# Substitutions in a minibinder against MraZ

The binder covered a mostly helical patch on the transcriptional regulator MraZ from a Clostridiales bacterium. Two helical stretches and adjoining loop residues presented aromatic and aliphatic side chains, interspersed with an arginine and two glutamates. No experiments were performed, so all structures and binding effects here are a model's predictions.

Target sequence: MVKNVPDKGIHSQKKNSRIEDQQGADTTRRLGFIGVYNHSIDGKGRVIVPLPFRNLLGERIIVGVNMAQDSIAIYPYDVWEEKVDMLTKLSREDVSAEFFLARFAMYSFDGLGYDSQGRVLLPAALRELFLTNAQGVQVSGTTEYVRIISDEQARLEREQFNTRFPNPLEAISEIQARARMKSSEGS

Starting binder: SVEDTPEVEQAIIEALLALFKAALKEKEKMSEEEFIGFMVMADLVWKGLMGGEDADEILEKVREKFEGVKLYDEAIEAVERVKEARERQ

Backbone model:
Amino acid sequence: MVKNVPDKGIHSQKKNSRIEDQQGADTTRRLGFIGVYNHSIDGKGRVIVPLPFRNLLGERIIVGVNMAQDSIAIYPYDVWEEKVDMLTKLSREDVSAEFFLARFAMYSFDGLGYDSQGRVLLPAALRELFLTNAQGVQVSGTTEYVRIISDEQARLEREQFNTRFPNPLEAISEIQARARMKSSEGS
Amino acid sequence: SVEDTPEVEQAIIEALLALFKAALKEKEKMSEEEFIGFMVMADLVWKGLMGGEDADEILEKVREKFEGVKLYDEAIEAVERVKEARERQ
């Protein structure tokens, strides 16, 4: 297990105030988990987590579901805890948030770690729900956590995007136009 | 194929919450096999109800595939509560 590989060097970079301490509170400024890696699930249900992702995840991870609850996610513990705290606060006044929290917690698994090859066991319940008959998976960064989907799901998502946005530059132009109109001073 | 009203949507959420709250109380007592069985059953129920699937079809699937699974009766009750709410609308 590579528990102490992310040592003071990496920690020092994360502690650099220009990036880590600015407190912009904007997750877009902390693009830590990026990239797509293709791997297979072995016979025991383990998947390689690329070294760049392991360095960012740290030693304590949660294997669970993303906020949209349509895929497996691996979180650094503190990121997972922030999501729980957010849902807990919302659930005091919203039954839907309370349901999402209950489900999110039920699907979260602690106590998993990396083996000597950097593999993580994906709990059988999550594999049964999200990776039925999958042999290949995409392990991808989503800024705050690692997302794991089957190659089939990745293909479907790509097709859905192409259908929804057959001309992405036109879609981006329309978004820019709306932003300019919203900033105009009509009174 | 009648779309759910906001009142029925609330009933769906409340029924699912009750099911998952019951599961959380039992979580430490479940074996891994029991936990997997519950999770698969609950996922079928959750997606069916939120997706507007006919409640009798969901009940048929649950009875056919999940008899003996932990919290089976609670899953049946959750679907039946939504069925009743839909029939009142």
């Amino acid at each position: 297990m590579v528990k102490n590989v992310p040592d003071k060097g990496i920690h020092s970079q994360k502690k650099n105030s220009r990036i880590e301490d600015q407190q912009g509170a904007d997750t877009t400024r902390r693009l830590g988990f990026i990239g797509v890696y293709n791997h297979s699930i072995d016979g025991k249900g383990r998947v390689i987590v690329p070294l760049p992702f392991r360095n960012l995840l740290g030693e304590r991870i949660i294997v669970g579901v993303n906020m949209a609850q349509d895929s497996i996610a691996i979180y650094p513990y503190d990121v997972w805890e922030e999501k729980v705290d957010m849902l807990t606060k919302l659930s005091r006044e919203d039954v839907s948030a309370e349901f999402f929290l209950a489900r999110f917690a039920m699907y979260s698994f602690d106590g998993l770690g990396y083996d000597s090859q950097g593999r993580v066991l994906l709990p059988a319940a999550l594999r049964e729900l999200f990776l039925t008959n999958a042999q290949g998976v995409q392990v991808s960064g989503t800024t705050e956590y690692v997302r794991i989907i089957s190659d089939e799901q990745a293909r479907l998502e790509r097709e859905q995007f192409n259908t929804r946005f057959p001309n992405p530059l036109e879609a981006i132009s329309e978004i820019q136009a709306r932003a300019r109109m919203k900033s105009s001073e009509g009174s | 194929s009648v779309e759910d009203t906001p009142e029925v949507e609330q009933a769906i959420i409340e029924a699912l919450l009750a099911l998952f709250k019951a599961a959380l109380k039992e979580k430490e007592k479940m074996s891994e096999e029991e936990f997997i069985g519950f999770m698969v059953m609950a996922d079928l129920v959750w997606k069916g109800l939120m997706g507007g699937e006919d409640a009798d079809e969901i009940l048929e699937k649950v009875r056919e595939k999940f008899e003996g699974v932990k919290l089976y009766d609670e899953a049946i009750e959750a679907v039946e509560r939504v069925k009743e709410a839909r029939e009142r609308q």

The 89-residue binder met this surface with two helices. Helix 1 lay along the target from V95 to M106, while helix 2 shared part of that stretch and extended to A124 through L129. Each design was compared with the template, the best sequence up to that point. Substituted positions always belong to the binder.

Design 1. M39F replaced a helix 2 methionine that rested against target Y107, A125 and L129. Predicted binding was essentially unchanged, and the starting sequence remained the template. The ring kept those partners and also reached target M106 and F109, so extra nonpolar contact here brought no evident benefit.

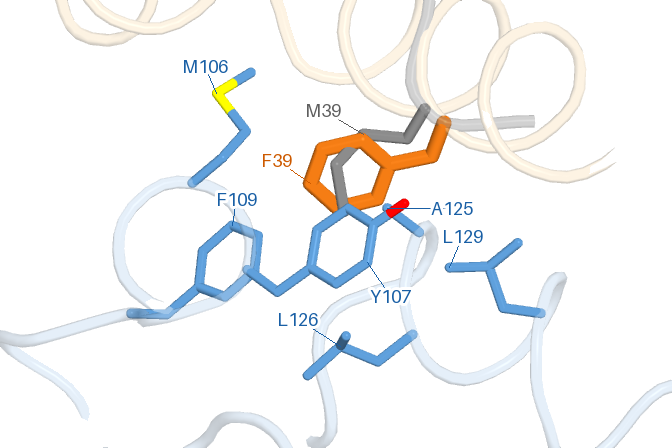
M39F is shown with the old side chain in gray, the new one in orange, and target residues including M106, Y107, F109 and L129 in blue. Here and below, any dashes link polar atoms that lie close in one sampled model; the text counts only contacts that most of the models share.

Design 2. K27I changed a helix 1 lysine that hydrogen-bonded to the backbone of target A105 and leaned on M106. The design ranked level with the template and was not kept. Isoleucine retained the M106 contact without the hydrogen bond, which apparently mattered little in this background.

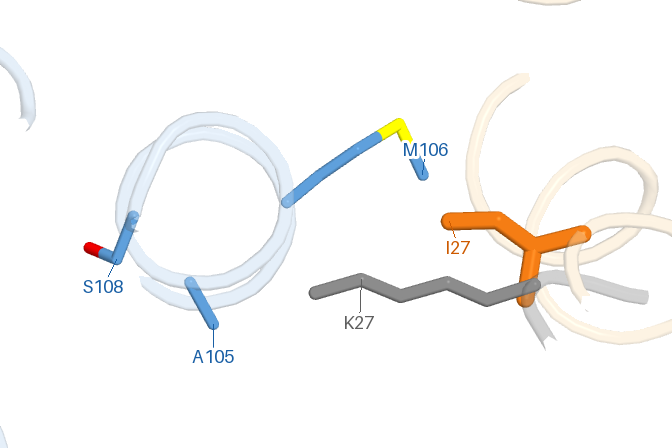
K27I is shown beside target A105, M106 and S108.

Design 3. D43A removed a helix 2 carboxylate that formed a salt bridge with target R103 and lay against L129. It came out behind in the prediction. The model could not place this binder reliably, leaving loss of the charge pair as a plausible but unconfirmed cause.

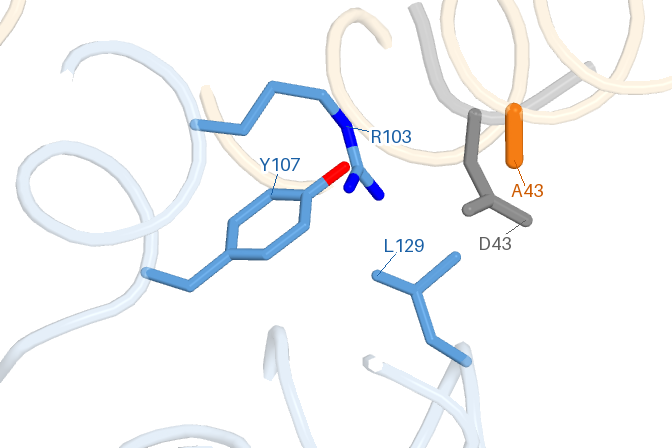
D43A appears with target R103, Y107 and L129.

Design 4. I13R put a charge on helix 1 where isoleucine had touched target V95, S96 and F99. The ranking held steady, and I13 stayed. Arginine contacted only S96, to which it hydrogen-bonded, perhaps offsetting the lost nonpolar packing.

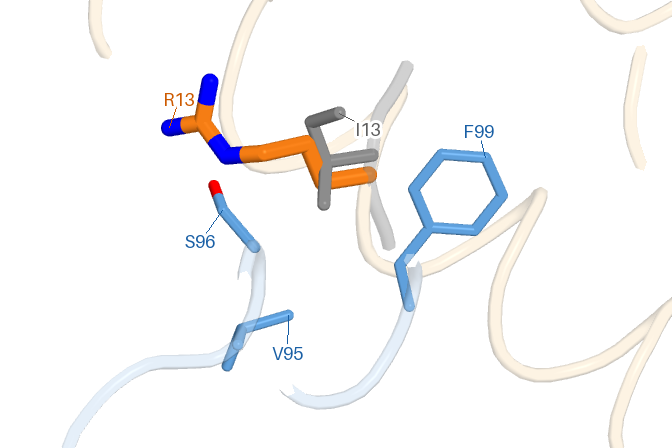
Target V95, S96 and F99 are drawn around I13R.

Design 5. D43Y exchanged the aspartate that paired with target R103 and touched L129 for a bulky aromatic residue. Predicted binding was much weaker, and no dependable bound arrangement emerged. Tyrosine, like alanine, lacks the negative charge, and its size may have added crowding.

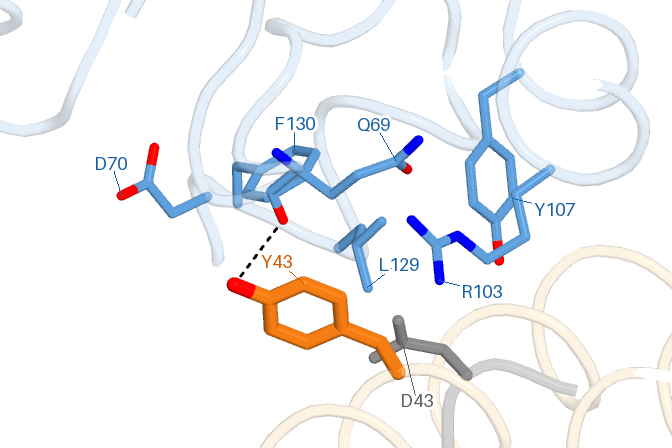
D43Y is shown among target Q69, D70, R103, Y107, L129 and F130.

Design 6. I36T altered a helix 2 residue that sat on target A124 and A125. This design ranked higher and became the template. Threonine hydrogen-bonded to the A125 backbone and packed against A125 and E128, suggesting that a small branched residue with a hydroxyl suited this spot. Elsewhere, binder M39 gained contact with target M106 as F38 lost it, and both the K27 hydrogen bond and the D43 salt bridge disappeared. That bridge alone therefore seemed unlikely to explain the value of D43.

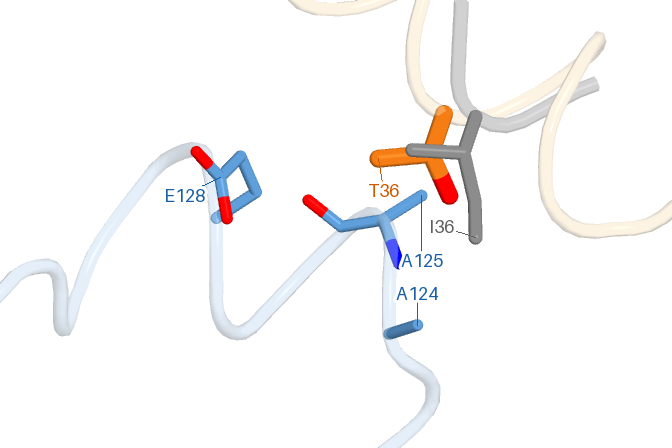
I36T appears next to target A124, A125 and E128.

Design 7. V40L lengthened a helix 2 side chain in contact with target E128. It made no appreciable difference to the prediction, and valine was retained. Leucine additionally reached target L129, which binder M39 and D43 may already have covered adequately.

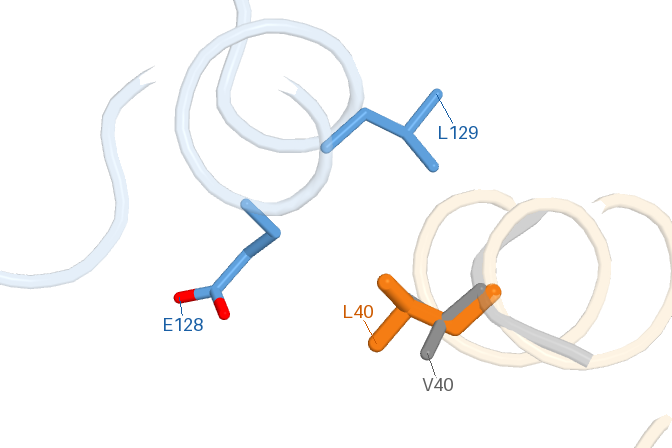
V40L is drawn with target E128 and L129.

Design 8. F35I replaced a helix 2 ring that touched target M106, F109 and A125. The design came out far ahead in the prediction, making F35I/I36T the template. Isoleucine itself touched only F109, but binder K27 regained its hydrogen bond to target A105, F38 returned to M106, and D43 paired with R103 again, while M39 left M106. The smaller side chain probably let both helices settle more favorably.

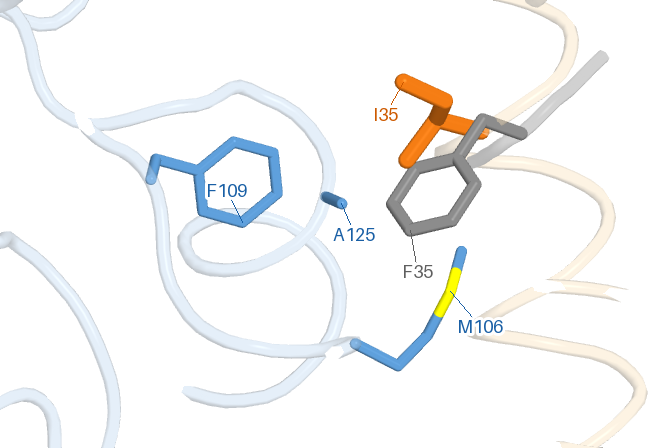
Target M106, F109 and A125 are shown around F35I.

Design 9. L24F enlarged a helix 1 leucine nestled against target A102, A105 and M106. Predicted binding weakened. Phenylalanine kept only the A105 contact, as though the rigid ring could not fit the space that leucine had filled.

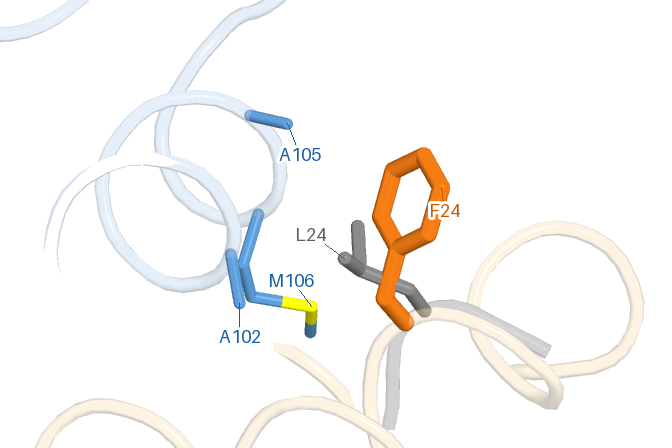
L24F is shown alongside target A102, A105 and M106.

Design 10. M39V shortened the methionine lying against target Y107, A125 and L129. The result was a near tie in the ranking, so the template stood. Valine reached all three residues, implying that methionine's length was unnecessary.

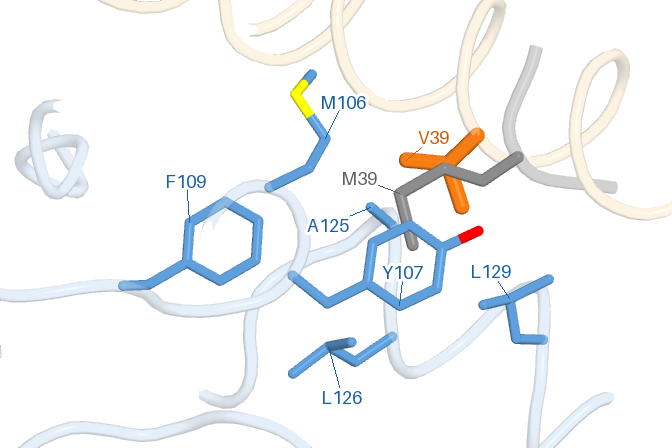
M39V appears with target residues including Y107, A125 and L129.

Design 11. T36F replaced the threonine that hydrogen-bonded to the target A125 backbone and touched A125 and E128. It ranked far lower. Phenylalanine kept both neighbors but could not make the hydrogen bond. Together with the isoleucine comparison, this pointed to a preference for the hydroxyl, small size, or both.

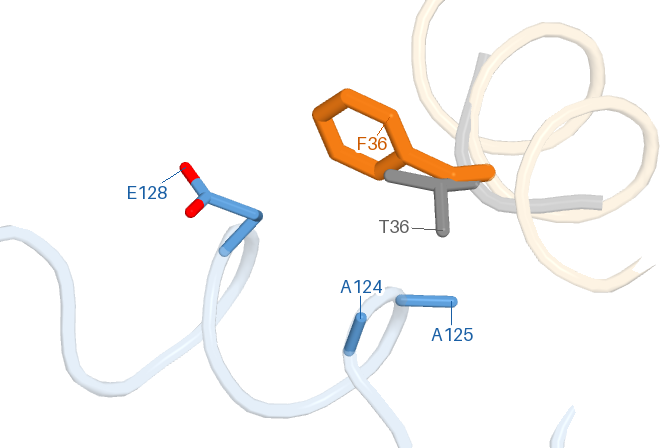
T36F is drawn beside target A124, A125 and E128.

Design 12. M39A cut the side chain contacting target Y107, A125 and L129 down to a methyl group. Predicted binding was stronger, and F35I/I36T/M39A became the template. Alanine still touched Y107 and L129, and binder M30, in a loop, now reached target M106. A very small residue may have allowed a closer approach than methionine, valine or phenylalanine did.

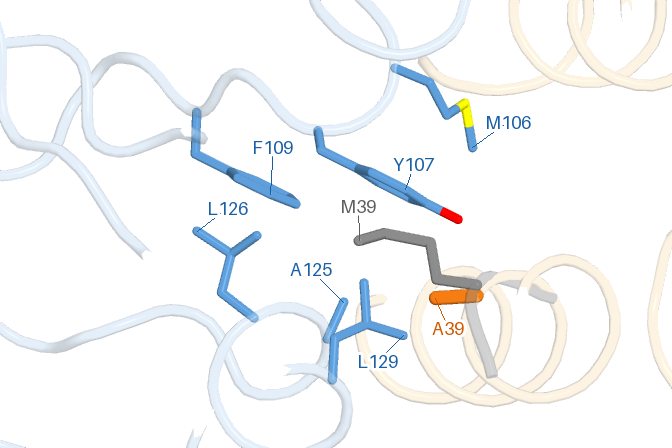
Target M106, Y107, A125 and L129 are among the residues shown with M39A.

Design 13. F38M swapped a helix 2 ring resting on target M106 for a flexible chain. The design fell behind in the prediction. Methionine still touched M106, binder K27 reached target F109, and the A39 backbone hydrogen-bonded to target Y107. However, binder L24 lost target A102 and M106, and K27 lost its bond to A105. The ring may thus have helped hold helix 1 in position.

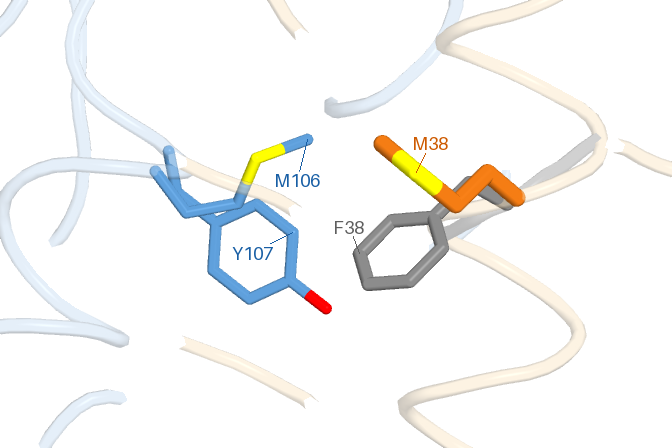
F38M is shown with target M106 and Y107.

Design 14. K27M removed the amine from a lysine that by now hydrogen-bonded to the backbone of target A105, M106 and S108, besides packing against M106. It ranked lower. Methionine touched target N4 and M106 but made none of those bonds, while binder M30 lost target M106 and I35 lost F109. A chain of similar length apparently could not replace an amine suited to backbone carbonyls.

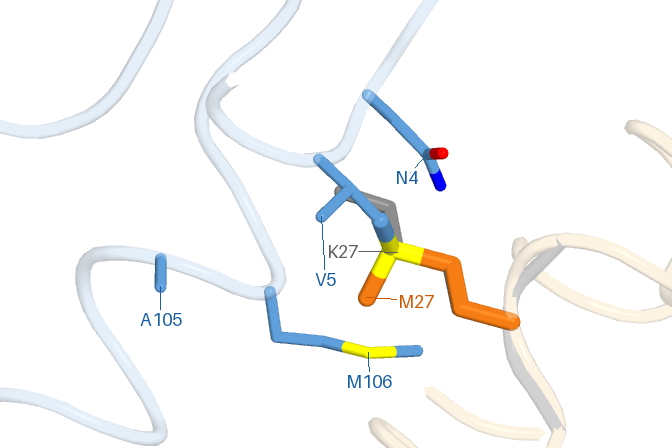
K27M is shown near target N4, V5, A105 and M106, with the old binder superimposed on the new pose.

Design 15. F20I changed a helix 1 phenylalanine surrounded by target F99, A102, R103, M106 and Y107. Predicted binding stayed about the same, and F20 was kept. Isoleucine held every partner except Y107, while binder I13 lost target S96. A branched hydrophobic residue seemed sufficient here.

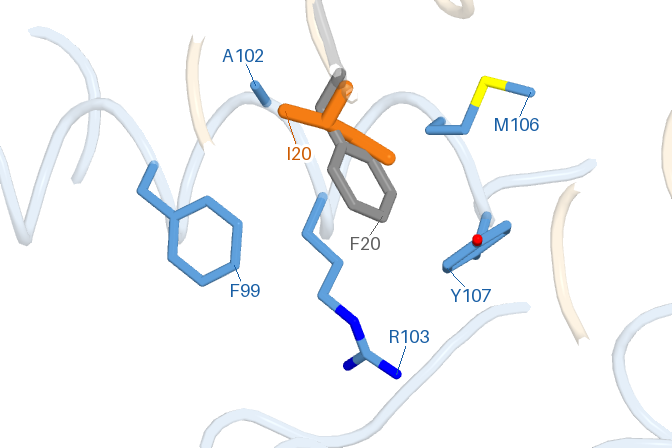
F20I appears among target F99, A102, R103, M106 and Y107.

Design 16. K27I was made again, now on a template whose lysine touched target M106 and bonded to the backbone of A105, M106 and S108. It came out behind in the prediction. Isoleucine retained only the M106 packing, and binder M30 lost its own contact with that residue. The substitution had been neutral in design 2, so the lysine had probably become more valuable as its hydrogen bonding grew.

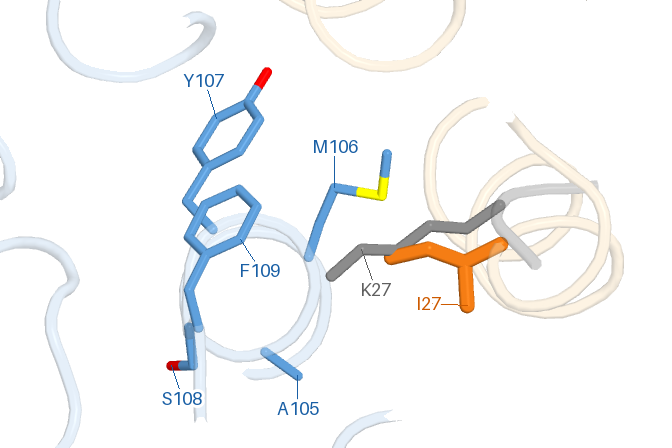
K27I is drawn with the target stretch from A105 to F109.

Design 17. A39W placed tryptophan where alanine touched target Y107 and L129. Predicted binding was far weaker. The indole added a contact with target A125, but binder F20 lost A102, M30 lost M106, and the D43 salt bridge to R103 broke. Although phenylalanine had matched methionine in the starting background, this larger ring system probably displaced other parts of the interface.

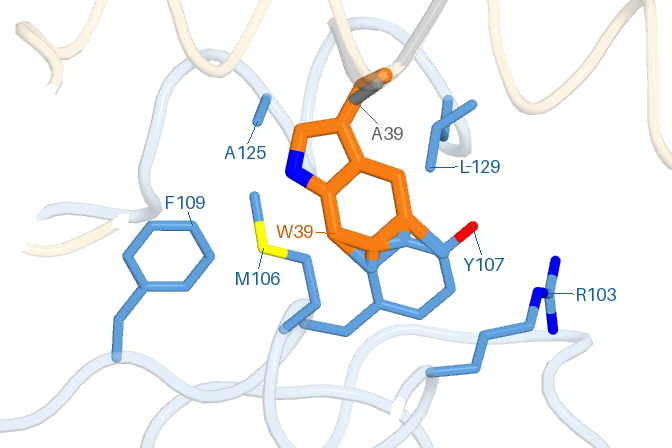
A39W is shown with target residues including R103, Y107, A125 and L129.

Design 18. F20Y added a hydroxyl to the ring contacting target F99, A102, R103, M106 and Y107. It ranked alongside the template and was not adopted. Tyrosine gained a hydrogen bond to Y107 and gave up A102, changes that may have balanced each other.

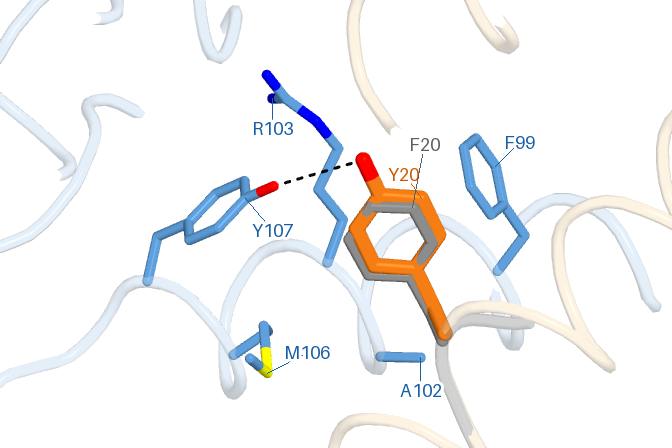
Target F99, A102, R103, M106 and Y107 are drawn around F20Y.

The best sequence overall was design 12, F35I/I36T/M39A. It ranked far higher than the start, and its interface was modelled with confidence.

Final binder: SVEDTPEVEQAIIEALLALFKAALKEKEKMSEEEITGFAVMADLVWKGLMGGEDADEILEKVREKFEGVKLYDEAIEAVERVKEARERQ

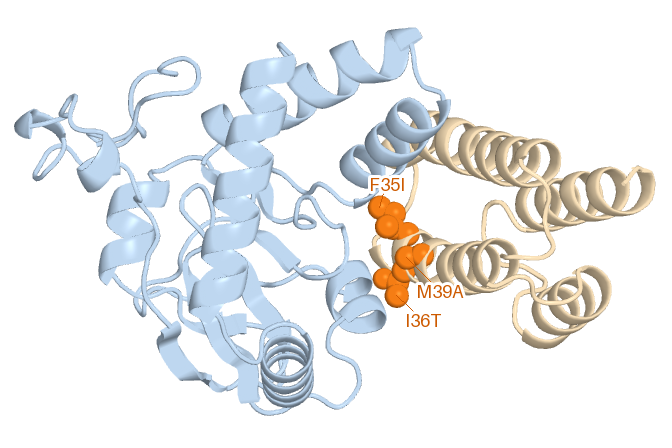
The whole final complex is shown with the target in pale blue, the binder in pale orange, and the F35I/I36T/M39A side chains as orange spheres.

The predictions favored a binder with a hydrophobic face over target F99 and M106. Binder I13, L16, L17, F20 and W46 covered F99, while F20, A23, L24, M30 and F38 gathered around M106. Within that face, leucine was preferred to phenylalanine at 24, and phenylalanine to methionine at 38. Position 20 accepted phenylalanine, isoleucine or tyrosine, and position 13 tolerated arginine.

The favored polar residues were aspartate at 43, opposite target R103, threonine at 36, against the A125 backbone, and lysine at 27 once it could reach the backbone of A105, M106 and S108. Binder K21 also paired with target E98, and binder E32 bonded to the A124 backbone, though neither was varied.

Where helix 2 met target Y107, F109, A125 and L129, the predictions favored compact side chains: isoleucine at 35, threonine at 36 and alanine at 39. They argued most strongly against phenylalanine at 35 or 36, tryptophan at 39 and tyrosine at 43. Enlarging a residue to reach more of the target brought no predicted gain, whereas trimming positions 35 and 39 appeared to let other binder residues engage.